# Mutating an antibody against dynein light chain

A lysine on a helix of the target, dynein light chain, stood out in this site: in the starting model, it was surrounded by acidic side chains from the binder, an antibody Fv. All structures here were computed, and whether a mutation strengthened, weakened or preserved binding was likewise calculated rather than measured.

Target sequence: MADKQAETPAPREKLEAQIKSADMTEDMQQESIEVAQEAMSKFTIEKDIAQHIKRTFDERKGPTWHCIVGRNFGSFVTHETKHFIYFYLGHCAILLFKTQ

Starting antibody: VH: EVQLVESGGGLVQPGGSLRLSCAASGFTFDDYAAHWVRQAPGKGLEWVAGIITDYDLKYYADSVKGRFTISADTSKNTAYLQMNSLRAEDTAVYYCARGSEELGFVLAYWGQGTLVTVSS VL: DIQMTQSPSSLSASVGDRVTITCRASQFLDNDELAWYQQKPGKAPKLLIYGASTLQSGVPSRFSGSGSGTDFTLTISSLQPEDFATYYCQQLKGGTITFGQGTKVEIK

The two are predicted to dock like this:
Amino acid sequence: MADKQAETPAPREKLEAQIKSADMTEDMQQESIEVAQEAMSKFTIEKDIAQHIKRTFDERKGPTWHCIVGRNFGSFVTHETKHFIYFYLGHCAILLFKTQ
Amino acid sequence: EVQLVESGGGLVQPGGSLRLSCAASGFTFDDYAAHWVRQAPGKGLEWVAGIITDYDLKYYADSVKGRFTISADTSKNTAYLQMNSLRAEDTAVYYCARGSEELGFVLAYWGQGTLVTVSS
Amino acid sequence: DIQMTQSPSSLSASVGDRVTITCRASQFLDNDELAWYQQKPGKAPKLLIYGASTLQSGVPSRFSGSGSGTDFTLTISSLQPEDFATYYCQQLKGGTITFGQGTKVEIK
Repeated sequence: MADKQAETPAPREKLEAQIKSADMTEDMQQESIEVAQEAMSKFTIEKDIAQHIKRTFDERKGPTWHCIVGRNFGSFVTHETKHFIYFYLGHCAILLFKTQ
Repeated sequence: EVQLVESGGGLVQPGGSLRLSCAASGFTFDDYAAHWVRQAPGKGLEWVAGIITDYDLKYYADSVKGRFTISADTSKNTAYLQMNSLRAEDTAVYYCARGSEELGFVLAYWGQGTLVTVSS
Repeated sequence: DIQMTQSPSSLSASVGDRVTITCRASQFLDNDELAWYQQKPGKAPKLLIYGASTLQSGVPSRFSGSGSGTDFTLTISSLQPEDFATYYCQQLKGGTITFGQGTKVEIK
């Protein structure tokens, strides 16, 4: 069986991201950042940004993903192993994780 | 009433710099994206840059990356475009625009523009 | 980058005519990634339609937008004297904005 990671790697975009905590593959971390950058360019309201990110990951990676978007929040969550990221784009905090 | 007033345009030599300002009234930039869109004489519209002001998150067209910087000063309710290393092809009317309430990159309100001429 | 191609580049029409302008994207767009603008000579552009088909507040109901995916249409049901202008479609996918090249609507 051929390893899928031996194929052309995903393009690396210029990133303003600052990863604070991750339990996630590097490819999925990059995808999380790219999807969030798109969501923030598209939607003005934080709820719509979070909804876009969550739905994109449910579609691409299977349910069930959760996303929180804002400036200042505390969180304590249980997540599926290798399916958690917390990062900033500019001053916007984004928490994205999967549960079963 | 929402208003956007651009200023700072003028004649500049190639390689020079210029700073455009966009003064807003009738709303607070904190809640919206701000954009610059330019139009060369007789040509179509070209998006230059956008900023999500609350998060200081900036987006640029490839044609201006590394030369132009968008910024906002929320205390003055003003957005800026710093233009460095100017070229003749940067000659255009520069419009300031504001994103819509729901879609930040839909340009709901526009200023009347300021002319930048880059010429020897 | 997403290319936006408008058709036609220009047209001549009479007051009262039905006018149709098309816009084709080089990639699939969600409907909330497409908008239409009107620009009169010497004036700033004005938003007409966002979300492919939603009329901006204050825009006359003779304007309508339709389409999905890669093919979108702006229709003016009965052209008025104030509608002679250049029309632009716009995409907003992926953190960029790209406009079509414009469609000039002229008096016949």

Numbering runs sequentially along each chain, and heavy-chain and light-chain always refer to the antibody. The lysine, target Lys42, formed salt bridges with light-chain Asp30, Asp32 and Glu33. The heavy-chain CDR-H2 loop covered target Met40 and its surroundings, while CDR-H3 ran alongside target Ser41 to Thr44.

## 1. Heavy-chain I52K and Y55D

Heavy-chain I52K with Y55D made predicted binding far weaker than in the starting design. Both original residues had rested on target Met40, and the tyrosine had also hydrogen-bonded to target Glu46 and the His91 backbone. The variant could not be placed reliably. Charged groups probably suited this partly hydrophobic patch poorly, though neither mutation was tested alone.

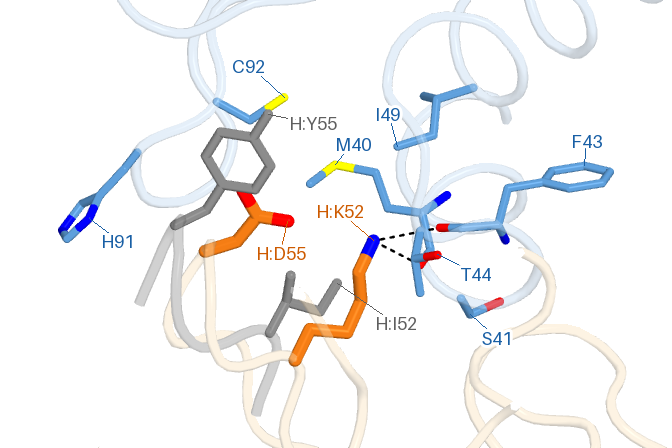
Heavy-chain I52K and Y55D near target Met40, His91 and Cys92, with old side chains gray, new ones orange and target residues blue. These views use one predicted model apiece and draw its polar contacts as dashes; only those that persist from model to model count as bonds in the text.

## 2. Heavy-chain L103G and G104F

The pair L103G and G104F in the heavy chain was predicted to be neutral, so the starting design remained the current lead. Position 103 lost its packing against target Phe43, but the new phenylalanine lay against target Phe43 and Thr44. Its ring may have compensated for the missing leucine and for the backbone hydrogen bonds that the loop gave up.

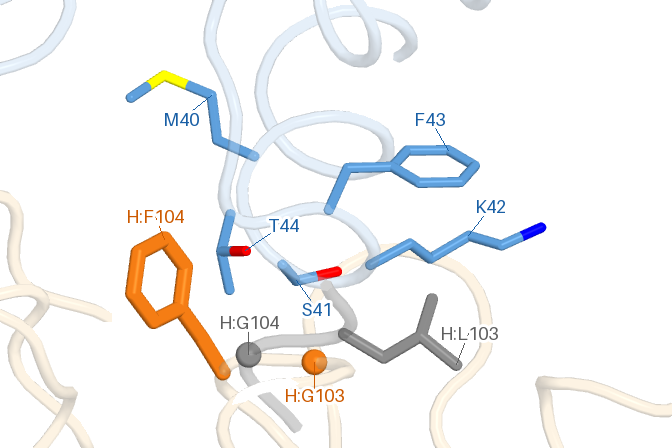
Heavy-chain L103G and G104F beside target Lys42, Phe43 and Thr44.

## 3. Heavy-chain D54E and F105P

Predicted affinity fell sharply with heavy-chain D54E and F105P. The aspartate had formed a salt bridge with target Arg71, and the phenylalanine had covered target Ser41. No dependable complex emerged for comparison. Glutamate keeps the charge, whereas proline removes a backbone NH and restricts the loop, which made the proline the likelier, but unproven, cause.

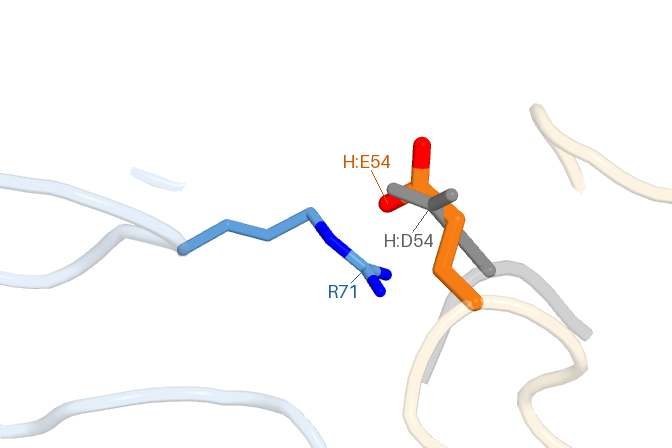
Heavy-chain D54E near target Arg71, with the variant laid onto the earlier design's pose.

## 4. Heavy-chain L103Q

Heavy-chain L103Q improved predicted binding, and this variant became the current lead. Where leucine had leaned on target Phe43, glutamine lay against target Lys42 and hydrogen-bonded to its backbone. The loop also rearranged its backbone bonds to target Thr44, and heavy-chain Gly104 lost its bond to target Lys42. An amide on a flexible stem seemed to suit a surface with accessible backbone groups.

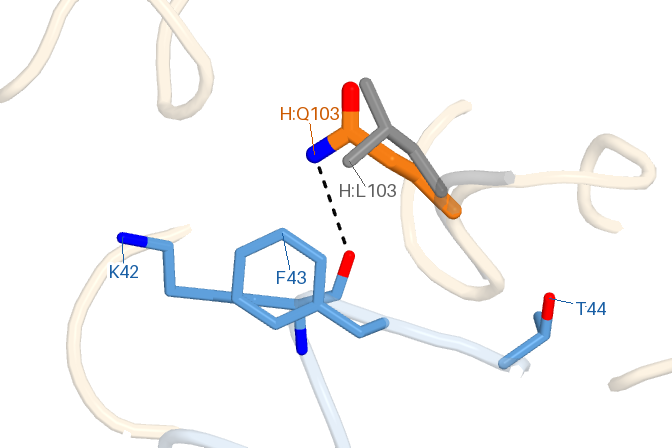
Heavy-chain L103Q with target Lys42, Phe43 and Thr44.

## 5. Heavy-chain Y55V

With heavy-chain Y55V, the antibody was less likely to bind, by the model. Valine kept the backbone hydrogen bond to target His91 and still touched His91 and Cys92, but it no longer reached target Met40 or Glu46. The loss suggested that tyrosine contributed through its long reach, with a ring for packing and a hydroxyl for the glutamate.

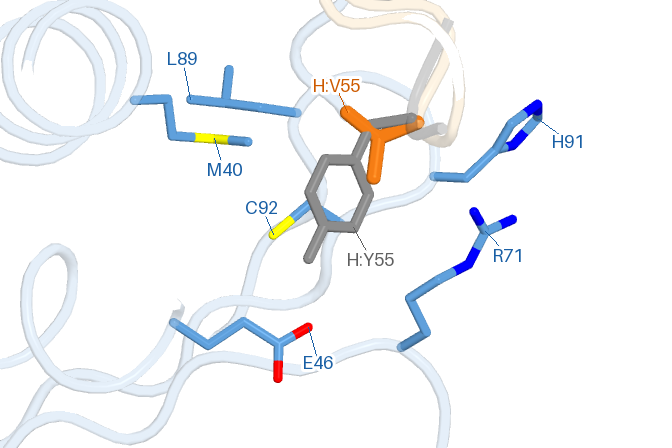
Heavy-chain Y55V among target Met40, Glu46, His91 and Cys92.

## 6. Heavy-chain D56L and light-chain E33Y

Combining heavy-chain D56L with light-chain E33Y greatly reduced predicted binding. The aspartate had only grazed target Gly90 and His91, while the glutamate had formed a salt bridge with target Lys42, despite lying near the like-charged target Glu38. Losing that bridge may have outweighed any relief from repulsion, but the paired mutations and the lack of a credible pose left the cause open.

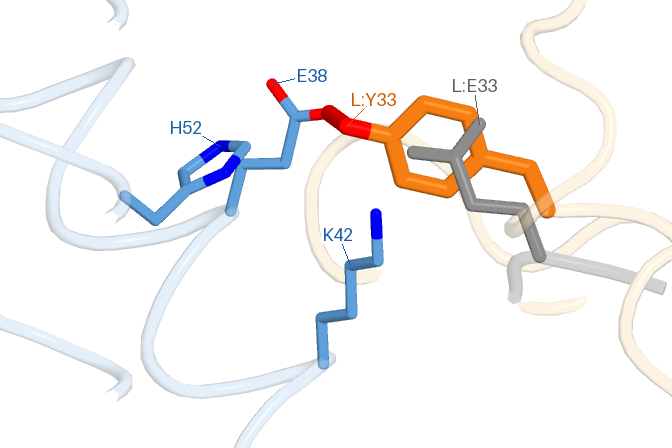
Light-chain E33Y near target Glu38, Lys42 and His52.

## 7. Heavy-chain D54Q and E101D

Predicted binding was essentially unchanged by heavy-chain D54Q and E101D, and the pair was not kept. Glutamine gave up the salt bridge to target Arg71 but preserved the backbone hydrogen bond, so the charge appeared dispensable. Position 101 held target Thr44 through its own backbone, which the shorter aspartate could do too.

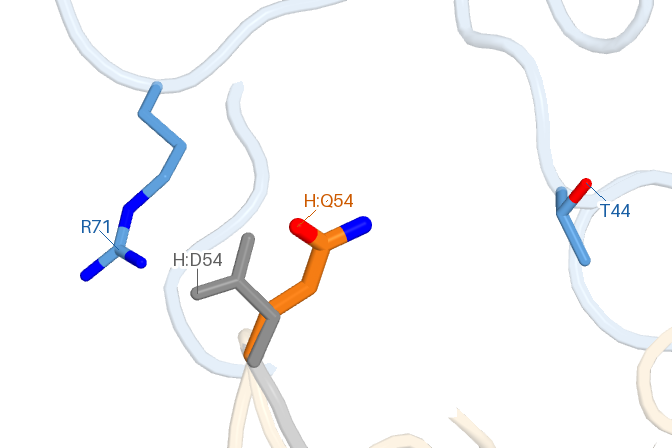
Heavy-chain D54Q with target Thr44 and Arg71.

## 8. Heavy-chain D56S and S100T

Heavy-chain D56S and S100T left predicted affinity about level, and the current lead stayed in place. Before and after, position 56 only brushed target Gly90 and His91, and position 100 hardly met target Thr44. Such marginal contacts probably explained the tolerance, although heavy-chain Tyr55 lost its packing against target Glu46.

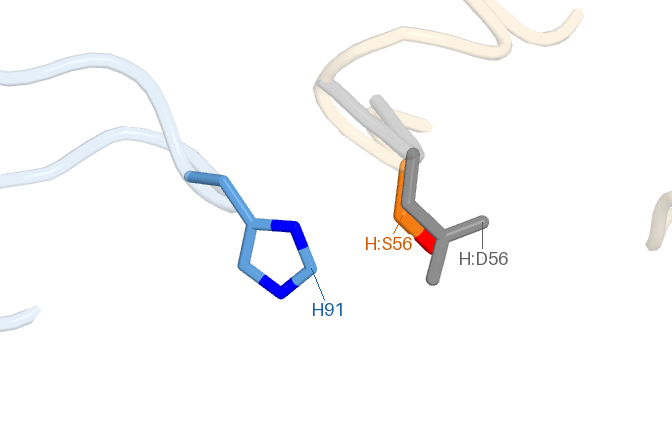
Heavy-chain D56S beside target His91.

## 9. Heavy-chain E101P and F105Y

Together, heavy-chain E101P and F105Y were predicted to be strongly deleterious. The glutamate's backbone had bonded to target Thr44, and the phenylalanine had sat against target Ser41. The model found no convincing arrangement for the variant. Proline might have distorted the loop, or the added hydroxyl might have lacked room or a partner.

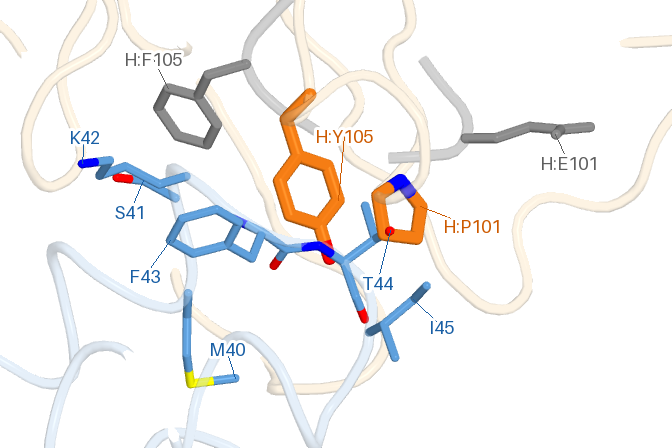
Heavy-chain E101P and F105Y near target Ser41 and Thr44, with the variant superimposed on the earlier design's pose.

## 10. Heavy-chain D54Q and L57Y

Predicted affinity rose with heavy-chain D54Q and L57Y, and both were carried forward. Tyrosine retained the leucine's packing against target Met40 and Leu89 and extended to target Glu16 and Gln37, hydrogen-bonding to the backbone of the first and the side chain of the second. Glutamine again gave up the salt bridge to target Arg71. Since D54Q had been part of a neutral pair in variant 7, the tyrosine was the more plausible source of the gain.

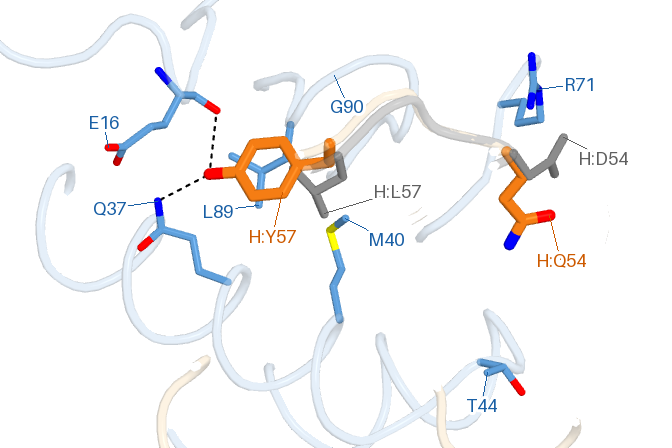
Heavy-chain D54Q and L57Y with target Glu16, Gln37, Met40, Arg71 and Leu89.

## 11. Heavy-chain A34V and G104N

Heavy-chain A34V with G104N gave stronger predicted binding and became the current lead. Glycine had scarcely touched the target, whereas asparagine hydrogen-bonded to the backbones of target Met40 and Phe43 and both bonded to and packed against target Thr44. Its short amide appeared well matched to the polar groups at the end of the helix. Position 34 made no lasting target contact in either form, but an indirect contribution from valine could not be excluded.

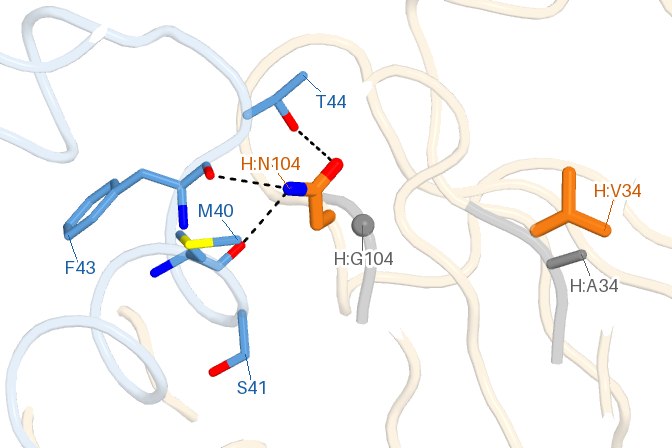
Heavy-chain A34V and G104N with target Met40, Ser41, Phe43 and Thr44.

## 12. Heavy-chain I52L

The mutation I52L in the heavy chain was predicted to be neutral and was not retained. Leucine rested on target Met40 as isoleucine had, suggesting that either hydrophobic shape would serve. A backbone hydrogen bond from light-chain Gly94 to target Glu38 disappeared without evident cost.

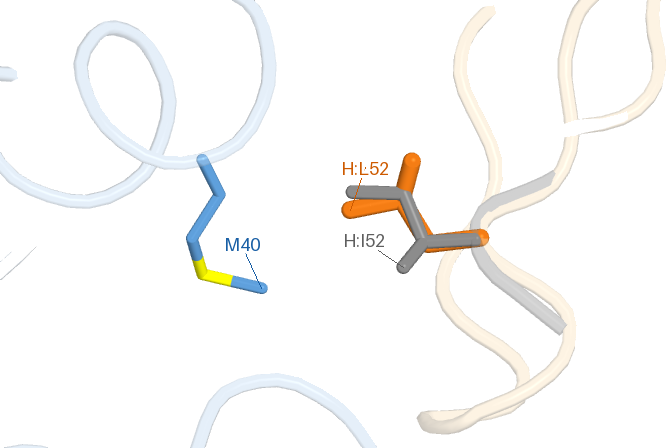
Heavy-chain I52L beside target Met40.

## 13. Heavy-chain E102N and N104Y

Heavy-chain E102N and N104Y made the antibody much less likely to bind, by the model. Position 102 kept its backbone bond to target Thr44. Tyrosine spread over target Ser41 to Thr44 and bonded to the Lys42 backbone, but the hydrogen-bond network of heavy-chain Asn104 was gone. The antibody also shifted, breaking CDR-H2 bonds to target Glu46 and Arg71, perhaps to accommodate the ring in this version of the loop.

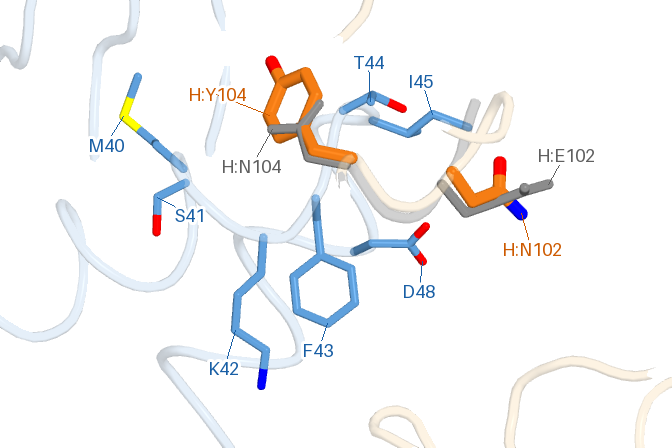
Heavy-chain E102N and N104Y along target Met40 to Ile45, with the old binder laid onto the new pose.

## 14. Heavy-chain Y57F

Predicted binding became far weaker with heavy-chain Y57F. Phenylalanine still lay against target Gln37, Met40 and Leu89, but lost the hydrogen bond to Gln37 and the contact with target Glu16. Light-chain Gly94 also released target Glu38. Because the two side chains differ only by a hydroxyl, this comparison pointed to that group as an important anchor.

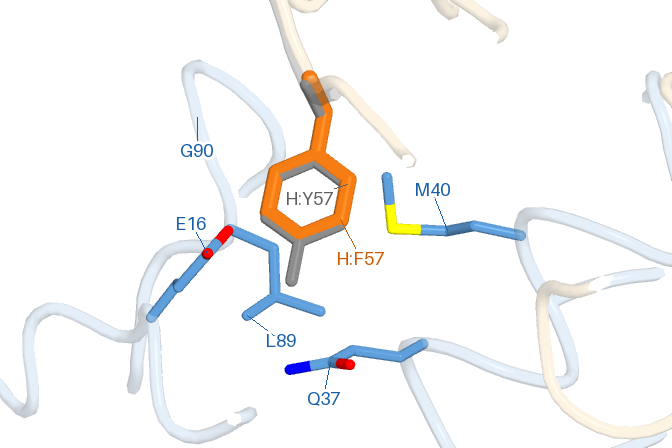
Heavy-chain Y57F among target Glu16, Gln37, Met40 and Leu89.

## 15. Heavy-chain Y59F

Heavy-chain Y59F reduced predicted binding. The ring stayed against target Ser41, but without its hydroxyl it could not bond to the backbone of target Gln37. The bond from light-chain Gly94 to target Glu38 vanished too, but its loss had been tolerated in variant 12, so the missing tyrosine bond was the likelier explanation.

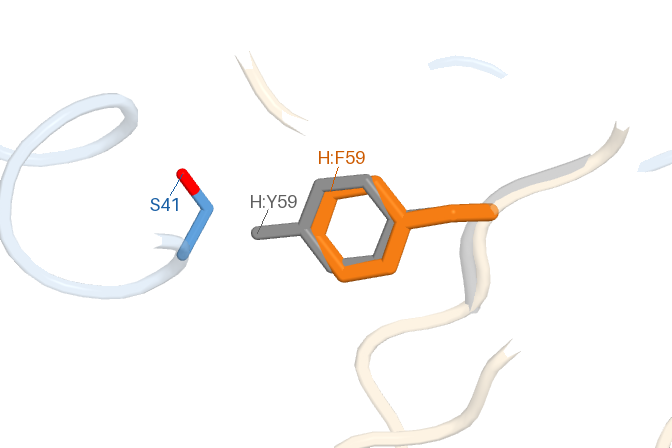
Heavy-chain Y59F beside target Ser41, with the old binder superimposed on the new pose.

## 16. Heavy-chain N104Y and F105Y

With heavy-chain N104Y and F105Y, predicted affinity fell steeply. The asparagine had bonded to target Met40, Phe43 and Thr44, while the phenylalanine had held target Ser41 through packing and a backbone bond. The new complex was too uncertain to interpret. Each mutation had already appeared in an unfavorable pair, but neither was ever isolated.

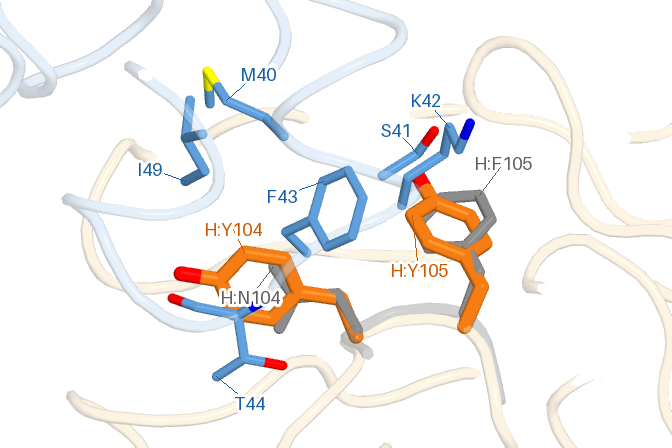
Heavy-chain N104Y and F105Y near target Met40 to Thr44, with the variant laid onto the earlier design's pose.

## 17. Heavy-chain Y57L and N104L

Heavy-chain Y57L plus N104L was predicted to be highly deleterious. Leucine at 57 touched target Met40 and Leu89 but not Glu16 or Gln37, and leucine at 104 merely rested against target Thr44. Both positions lost their hydrogen bonds, suggesting that hydrophobic contact alone was a poor substitute, although the share of each was unknown.

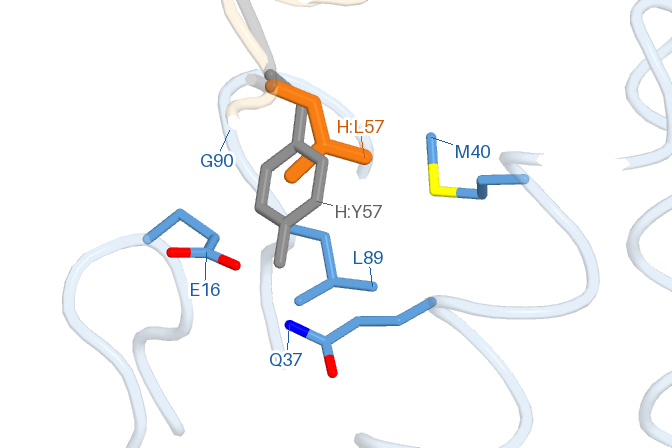
Heavy-chain Y57L with target Glu16, Gln37, Met40 and Leu89.

## The final design and what the target wants

The best design was variant 11, carrying heavy-chain A34V, D54Q, L57Y, L103Q and G104N. Its predicted binding was far stronger than at the start, and its interface was modelled with confidence.

Final antibody: VH: EVQLVESGGGLVQPGGSLRLSCAASGFTFDDYAVHWVRQAPGKGLEWVAGIITQYDYKYYADSVKGRFTISADTSKNTAYLQMNSLRAEDTAVYYCARGSEEQNFVLAYWGQGTLVTVSS VL: DIQMTQSPSSLSASVGDRVTITCRASQFLDNDELAWYQQKPGKAPKLLIYGASTLQSGVPSRFSGSGSGTDFTLTISSLQPEDFATYYCQQLKGGTITFGQGTKVEIK

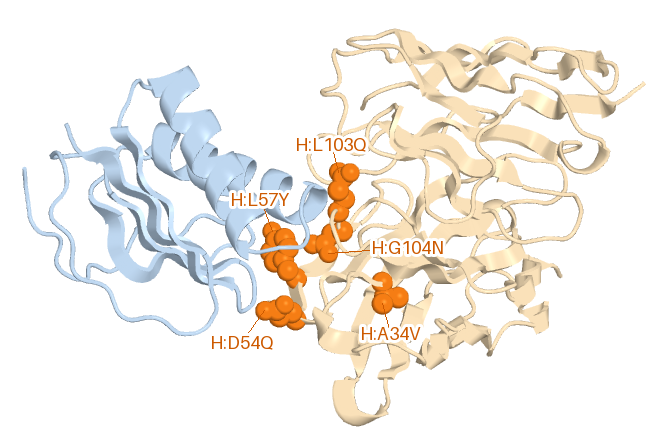
The whole final complex, with the target pale blue, the binder pale orange and side chains that differ from the start as orange spheres.

In CDR-H2, the predictions favored tyrosines at heavy-chain 55, 57 and 59. Their rings covered the surface around target Met40, Ser41 and Leu89, while their hydroxyls reached target Glu46 and Gln37. Heavy-chain 52 accepted either isoleucine or leucine, and heavy-chain 54 did not appear to need a charge.

In CDR-H3, they favored amides able to bond to the target backbone from Met40 to Phe43: glutamine at heavy-chain 103 and, probably, asparagine at 104. Every lead also kept heavy-chain Phe105 against target Ser41 and the light-chain acids around target Lys42, though these were not tested singly.

The predictions argued against shortening the CDR-H2 tyrosines or removing their hydroxyls. With less certainty, because the mutations came in pairs, they also disfavored charges beside target Met40, prolines in CDR-H3, tyrosine at heavy-chain 105 or light-chain 33, and trading heavy-chain Asn104 for tyrosine or leucine. Overall, the modelled site preferred side chains that packed and made a hydrogen bond at the same time.